# Minibinder mutations against Sphingomonas pdtaR

The target was the putative transcriptional regulatory protein pdtaR from Sphingomonas.

Target sequence (possibly a single domain): MSAQLPLHGCMVLIAEDDFYLAEDMADTLREAGAEIIGPAGVAESALALMGDRRPDLAVLDINLGSETSFEIGRRLLGDGVPVLFATGYDASIIPSDLSAAAYLSKPVSMSNLVASMTRLRDQRNRA

Starting binder sequence: SVEISEEEIERIYKLIEKGLFGGWAKPIIKLLEKYMNGEKLSEKEERLLERLKEVFEILDKAENQ

Backbone model:
């Protein structure tokens, strides 16, 4: 079934404040072969759902309600997990210490989501 | 079909009050009200309620630690 799926074998954390978008992202990434942690609508819940596991990749909406996802992003990057930030702003809003992360412009297209996550997986695999 | 008890619903509302769902709170409340009223749920709504139960159980356990 299939080594052809672009995210087969990847465990992906999703943090996204929009309920329906979060579920659409999760459905899309699952169809691409990923196992999903979450999705979660706030940082605290994302951490709780993740527990002690280390995801292979993460996609984080920058705005998680009343807070940003920068602290979770910083923690994940520090653990060697590639991070994709979803943003309605240009990439300059991402703090310089998070410049290793990738970004995806909103509105999130599901095809661009899969493509971006696949590129991150490929980059991680060459490292 | 998905089943969710009155006790589970009350615990979900408590997690909403604590902010553990963020912007999900409003659509979760609408989904739970539709369920409690006996209204027919779409296939997507059924999946979302199932996912909500799974997420809730993890979050509720974490809150009790």
């Amino acid at each position: 079934m299939s080594a052809q799926l672009p995210l087969h074998g990847c465990m992906v954390l999703i943090a996204e404040d929009d309920f329906y978008l979060a579920e659409d992202m999760a459905d899309t990434l699952r169809e691409a072969g990923a196992e999903i942690i979450g999705p979660a609508g706030v940082a605290e819940s994302a951490l709780a759902l993740m527990g002690d596991r280390r995801p292979d990749l993460a996609v984080l909406d920058i705005n998680l309600g009343s807070e940003t996802s920068f602290e979770i992003g910083r923690r994940l990057l520090g653990d060697g997990v590639p991070v994709l930030f979803a943003t309605g702003y240009d990439a300059s809003i991402i703090p310089s210490d998070l410049s290793a992360a990738a970004y995806l412009s909103k509105p999130v297209s599901m095809s661009n989501l899969v493509a971006s996550m696949t590129r991150l997986r490929d980059q991680r695999n060459r490292a | 079909s998905v089943e969710i008890s009155e006790e589970e619903i009350e615990r979900i509302y408590k997690l909403i009050e604590k902010g553990l769902f963020g912007g999900w709170a409003k659509p979760i409340i609408k989904l739970l009200e539709k369920y409690m009223n006996g209204e027919k749920l779409s296939e997507k709504e059924e999946r979302l309620l199932e996912r909500l139960k799974e997420v809730f159980e993890i979050l509720d356990k974490a809150e009790n630690q």

All structures and outcomes below were predicted computationally, and none was measured.

## The binder's loop and helix 2

Trial 1 made L20N in the binder's loop. Computationally, this binder bound unfavorably compared with its parent, the starting design. Leucine had rested against target E44 and made a backbone hydrogen bond to target S45. Asparagine kept only the hydrogen bond, suggesting that the side-chain contact mattered.

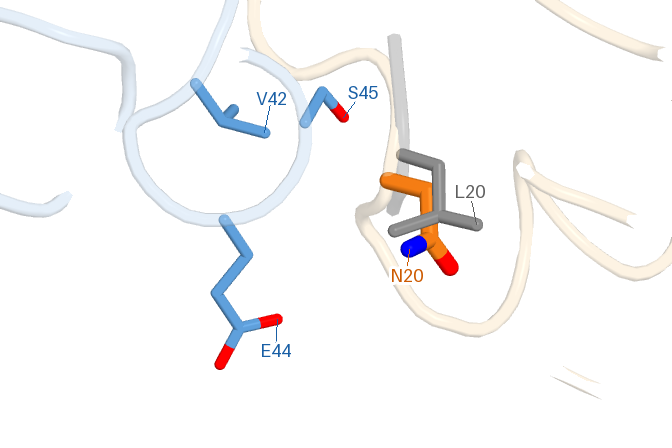
L20N beside target V42, E44 and S45, with the old side chain gray, the new one orange and target residues blue. These views use one predicted model apiece and draw its polar contacts as dashes; the discussion ignores those that don't recur across predictions.

In trial 2, with L20R+W24K, the binder likely ranked far below the parent. The variant could not be placed reliably on the target. The binder's W24, in helix 2, had covered target D17, F19, A22 and P39 through G41. A charged lysine may suit that largely nonpolar patch poorly, but either mutation could have been responsible.

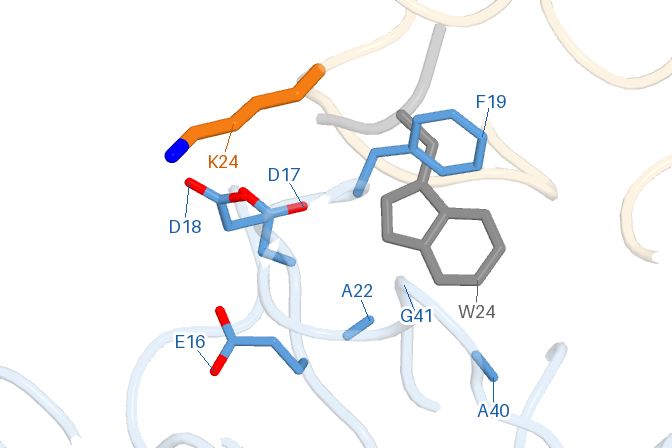
W24K, laid onto the parent's pose, near target E16, D17, F19, A22 and G41.

Trial 3 combined L20I+P27D, which seemed to leave complex formation unaffected relative to the parent. Isoleucine lost the contact with target E44, while aspartate lay against target F19 and Y20 as proline had. The binder's R51 gained a salt bridge to target E23, possibly offsetting the loss. Neither mutation was kept.

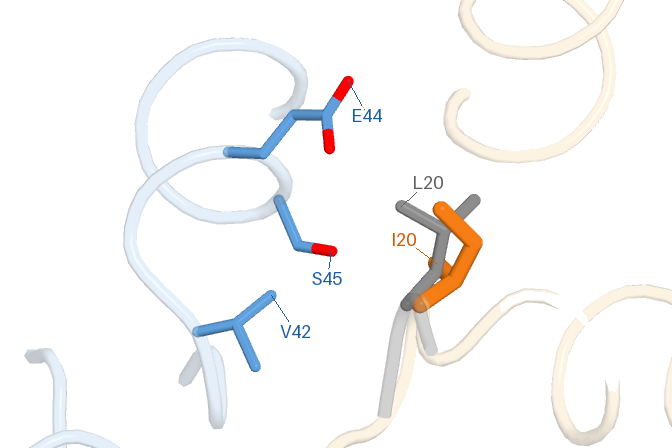
L20I with target V42, E44 and S45.

## Along helices 2 and 3

The takeaway for I28L+L48I, in trial 4, was that predicted binding held steady. Binder position 28 lost steady contact with target F19, whereas position 48 still met target F19, Y20 and E23. The binder's R51 picked up salt bridges to target E23 and D27, so gains and losses may have balanced. The starting design remained the parent.

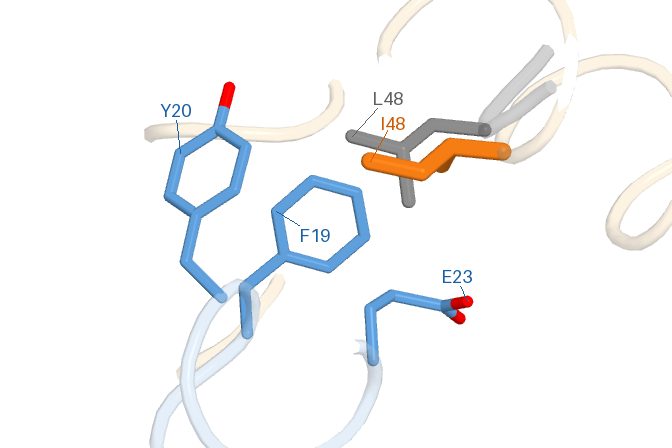
L48I with target F19, Y20 and E23.

As a result of A62I in trial 5, modelled affinity was neither gained nor lost. Alanine, near the end of helix 3, had only grazed target A48. The larger isoleucine settled against it, but the added nonpolar contact brought no evident benefit, and the mutation was dropped.

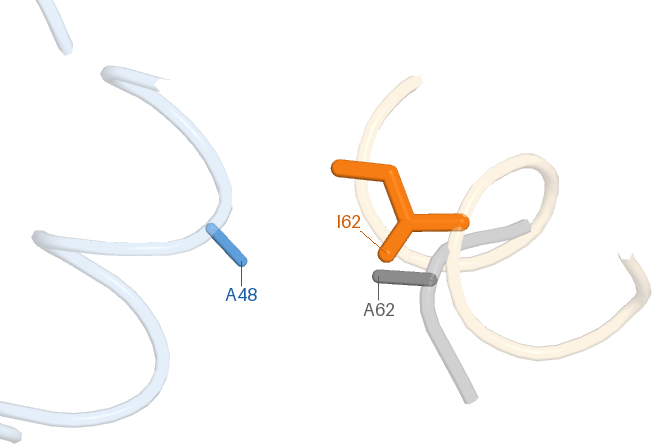
A62I next to target A48.

Trial 6 made W24M. Computationally, this binder bound favorably compared with the parent and replaced it. Methionine covered less of the patch, touching target D17, F19 and G41. Its backbone hydrogen-bonded to that of target D17, while the binder's G23 lost its bond to the same residue. The binder's R51 gained salt bridges to target E23 and D27. A flexible side chain may have let the helices seat better, since those bridges had appeared in trial 4 without a net gain.

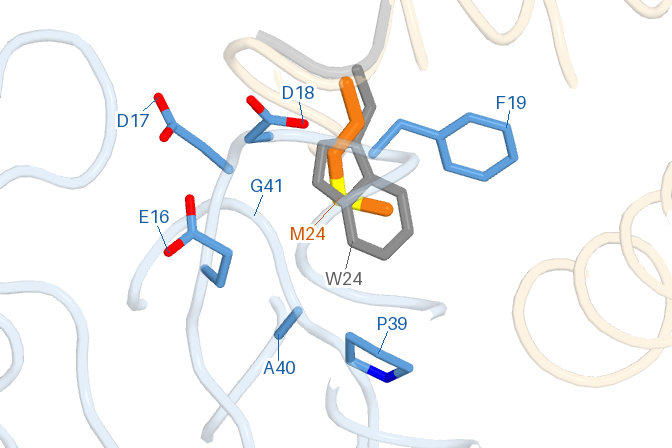
W24M among target D17, F19, P39, A40 and G41.

## Around target E44

In trial 7, with L20I alone, the binder likely ranked far below the new parent. The backbone hydrogen bond to target S45 survived, but contact with target E44 was lost. Isoleucine branches closer to the backbone than leucine and may have fitted this spot poorly. Its tolerance in trial 3 could have depended on P27D or on the binder's W24.

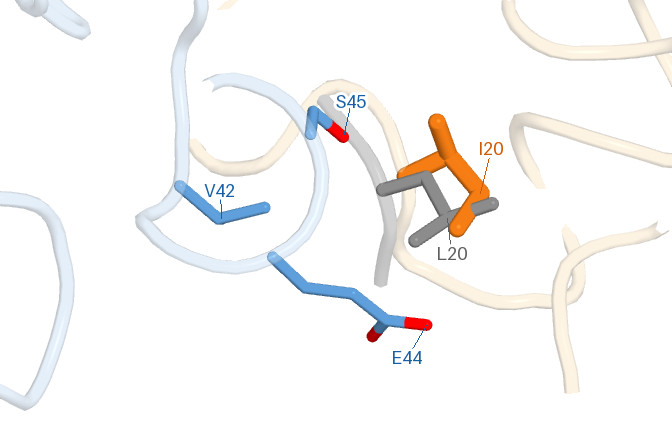
L20I near target V42, E44 and S45.

Trial 8 paired E3H+E63F, which seemed to favor complex formation relative to the parent. Both were carried forward. Binder position 3 had no stable target contact before or after. At position 63, glutamate had placed a negative charge near target E44, whereas phenylalanine lay against target E44 and A48. Trading repulsion for packing was the likelier explanation, although neither mutation was tested alone.

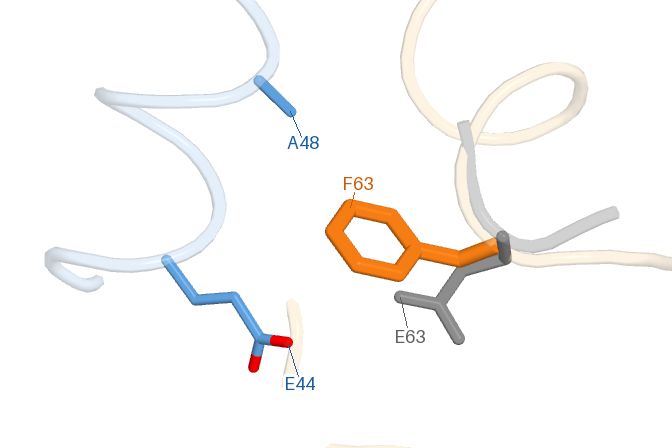
E63F with target E44 and A48.

## The charged middle of helix 3

For R51E, in trial 9, the takeaway was that predicted binding deteriorated. Arginine had formed salt bridges with target E23 and D27 while sitting near the positive target R30. Glutamate reversed the arrangement, pairing with that arginine but facing the acidic residues. Complementing the acids apparently mattered more.

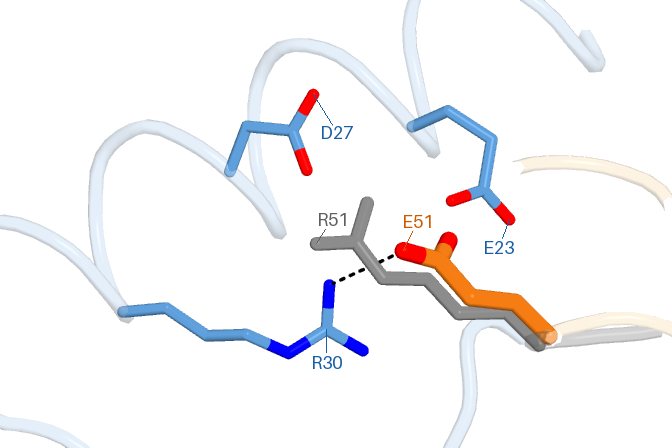
R51E among target E23, D27 and R30.

As a result of R51H in trial 10, computed affinity was essentially unchanged. Histidine gave up the salt bridges but hydrogen-bonded to target E23 and R30 and stayed snug against both. These bonds, with relief of the like-charge repulsion, may have compensated. The parent kept R51.

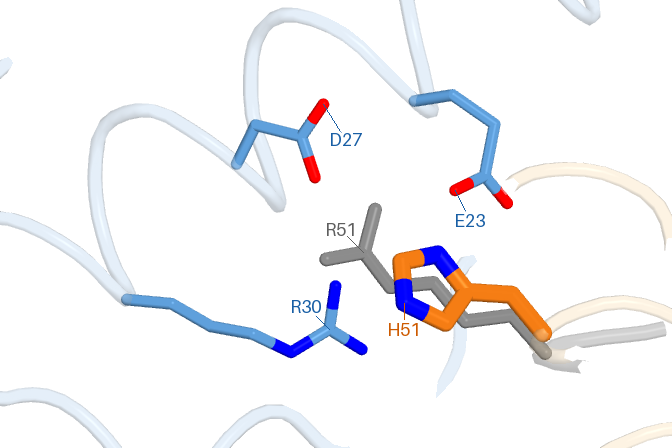
R51H among target E23, D27 and R30.

## The loop beside target V42 and S45

Trial 11 repeated L20I, now on the parent carrying F63. Computationally, the variant bound unfavorably compared with that parent, though the drop was smaller than in trial 7. Again the backbone held target S45 while the side chain lost target E44. The binder's F63, which also touched that glutamate, apparently could not stand in for leucine.

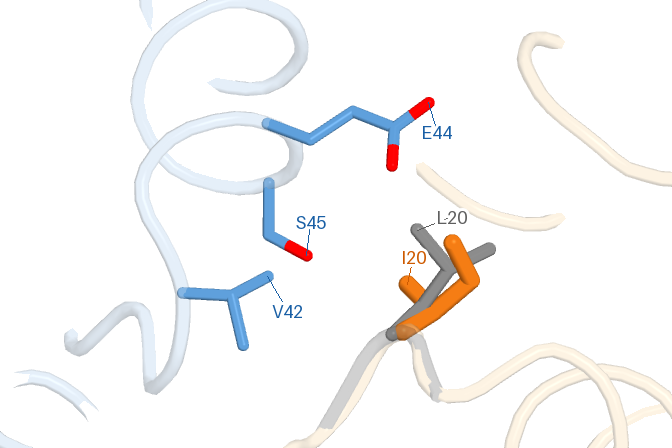
L20I alongside target V42, E44 and S45.

In trial 12, with G19S, the binder likely ranked below the parent. Glycine and serine both only brushed target V42, so the contacts did not explain the result. Glycine permits backbone angles that other residues disfavor, and the loop may have needed that freedom.

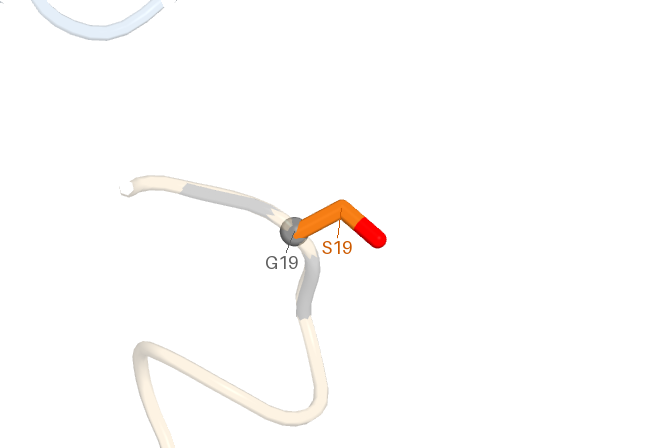
G19S, with no target residue near enough to be drawn.

## Nonpolar surfaces and the adjoining loop

Trial 13 made M24Y+I28V, which seemed to leave complex formation as it was in the parent. Tyrosine hydrogen-bonded to the backbone of target E16 and spread onto target A22, P39 and A40, much as tryptophan had. The binder's G23 regained its bond to target D17. However, binder residues 28 and 31 lost target F19, K44 lost its salt bridge to target D24, and L48 lost target Y20. These changes may have cancelled, and the pair was not kept.

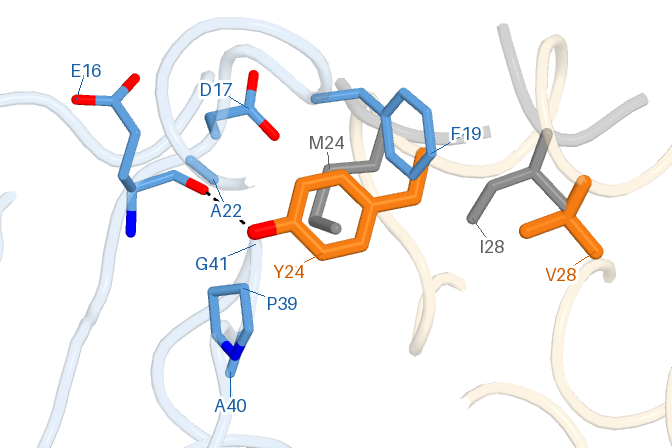
M24Y+I28V with target E16, D17, F19, A22 and P39 through G41.

The takeaway for L59Y, in trial 14, was that predicted binding deteriorated sharply. Tyrosine touched target S45 and L49 just as leucine had, but the binder's V55 came away from target L49. The bulkier ring may have propped helix 3 off the surface.

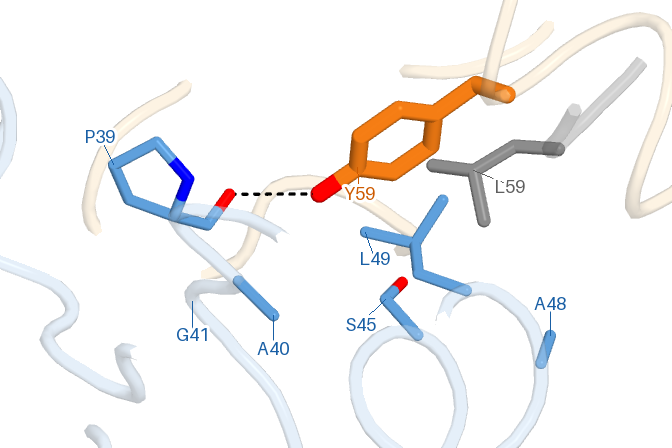
L59Y near target P39, S45, A48 and L49.

As a result of G19Y+G23A in trial 15, much of the expected affinity was lost. The glycines had lightly touched target V42 and D17, respectively, and the variant had no dependable bound structure. Added side chains may have distorted or crowded the loop, consistent with G19S, but their separate effects were unknown.

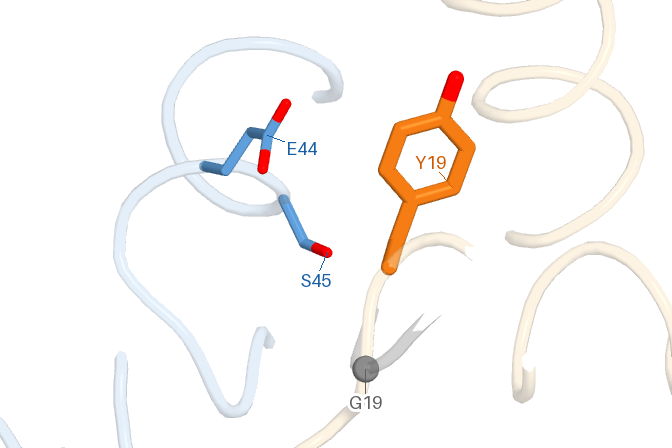
G19Y with target E44 and S45.

## The acidic surfaces at target E23 and E44

Trial 16 made L48S. Computationally, this binder bound favorably compared with the parent and became the new parent. Leucine had lain across target F19, Y20 and E23, whereas serine touched only the glutamate and hydrogen-bonded to it. The binder's K44 gained a salt bridge to target D27, and its R51 shifted its packing from target R30 to A26 and P39, although its L31 lost target F19. A small hydrogen-bond donor may have let helix 3 fit the acidic surface more closely.

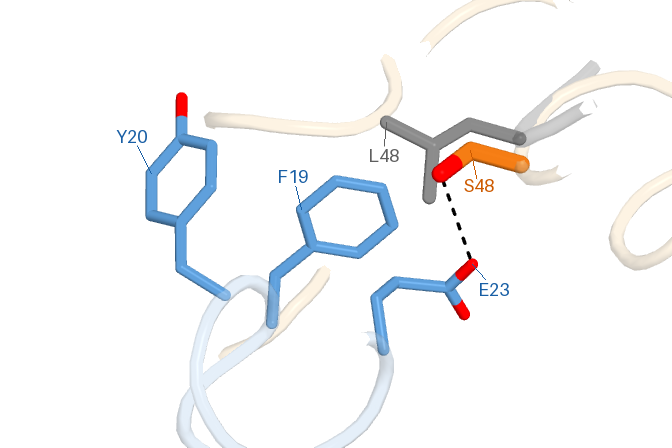
L48S with target F19, Y20 and E23.

In trial 17, with L20K, the binder likely ranked alongside the parent. Lysine preserved the backbone bond to target S45 and replaced packing against target E44 with a salt bridge. Either way of engaging that glutamate seemed to serve, and the parent kept L20.

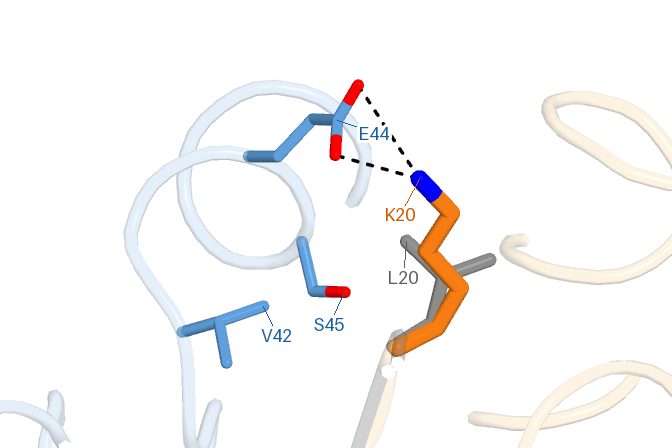
L20K beside target V42, E44 and S45.

Trial 18 combined R51K+F63L, which seemed to strongly disfavor complex formation relative to the parent. Despite retaining the charge, lysine lost the salt bridges to target E23 and D27 and remained near target R30. Leucine lost target A48 and only skimmed target E44. The binder's K44 also lost its bridge to target D27, and its S48 no longer nestled against target E23. Both regions apparently loosened, so neither mutation could be blamed alone.

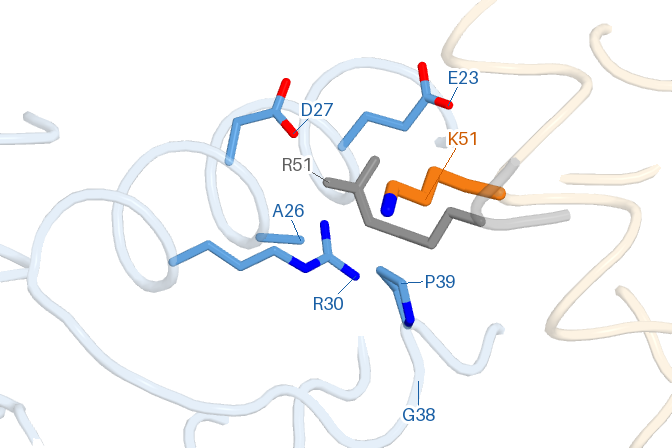
R51K among target E23, A26, D27, R30 and P39.

## The whole interface

The best design came from trial 16 and carried E3H+W24M+L48S+E63F. It was predicted to bind far better than the starting design, with a confidently modelled interface.

Final binder sequence: SVHISEEEIERIYKLIEKGLFGGMAKPIIKLLEKYMNGEKLSEKEERSLERLKEVFEILDKAFNQ

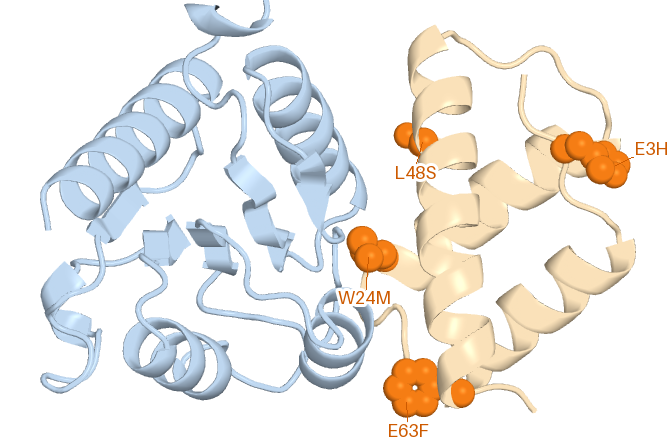
The final complex, with the target pale blue, the binder pale orange and side chains that differ from the start as orange spheres.

In the binder's loop, the predictions favored keeping G19 and, less certainly, G23. Position 20 did best with leucine or lysine engaging target E44, while asparagine or isoleucine alone was unfavorable. In helix 2, they favored methionine over tryptophan at position 24, against target D17 and F19, with the binder's P27 and I28 also covering target F19.

In helix 3, they favored a small hydrogen-bond donor at position 48 facing target E23, with the binder's K44, R47 and R51 matching the acidic patch of target E23, D24 and D27. Histidine was tolerated at position 51, but a negative charge was not. Farther along, the favored design set aliphatic V55, I58 and L59 against target L49, avoided bulky tyrosine at position 59, and offered target E44 and A48 an aromatic ring at position 63 in place of an acid.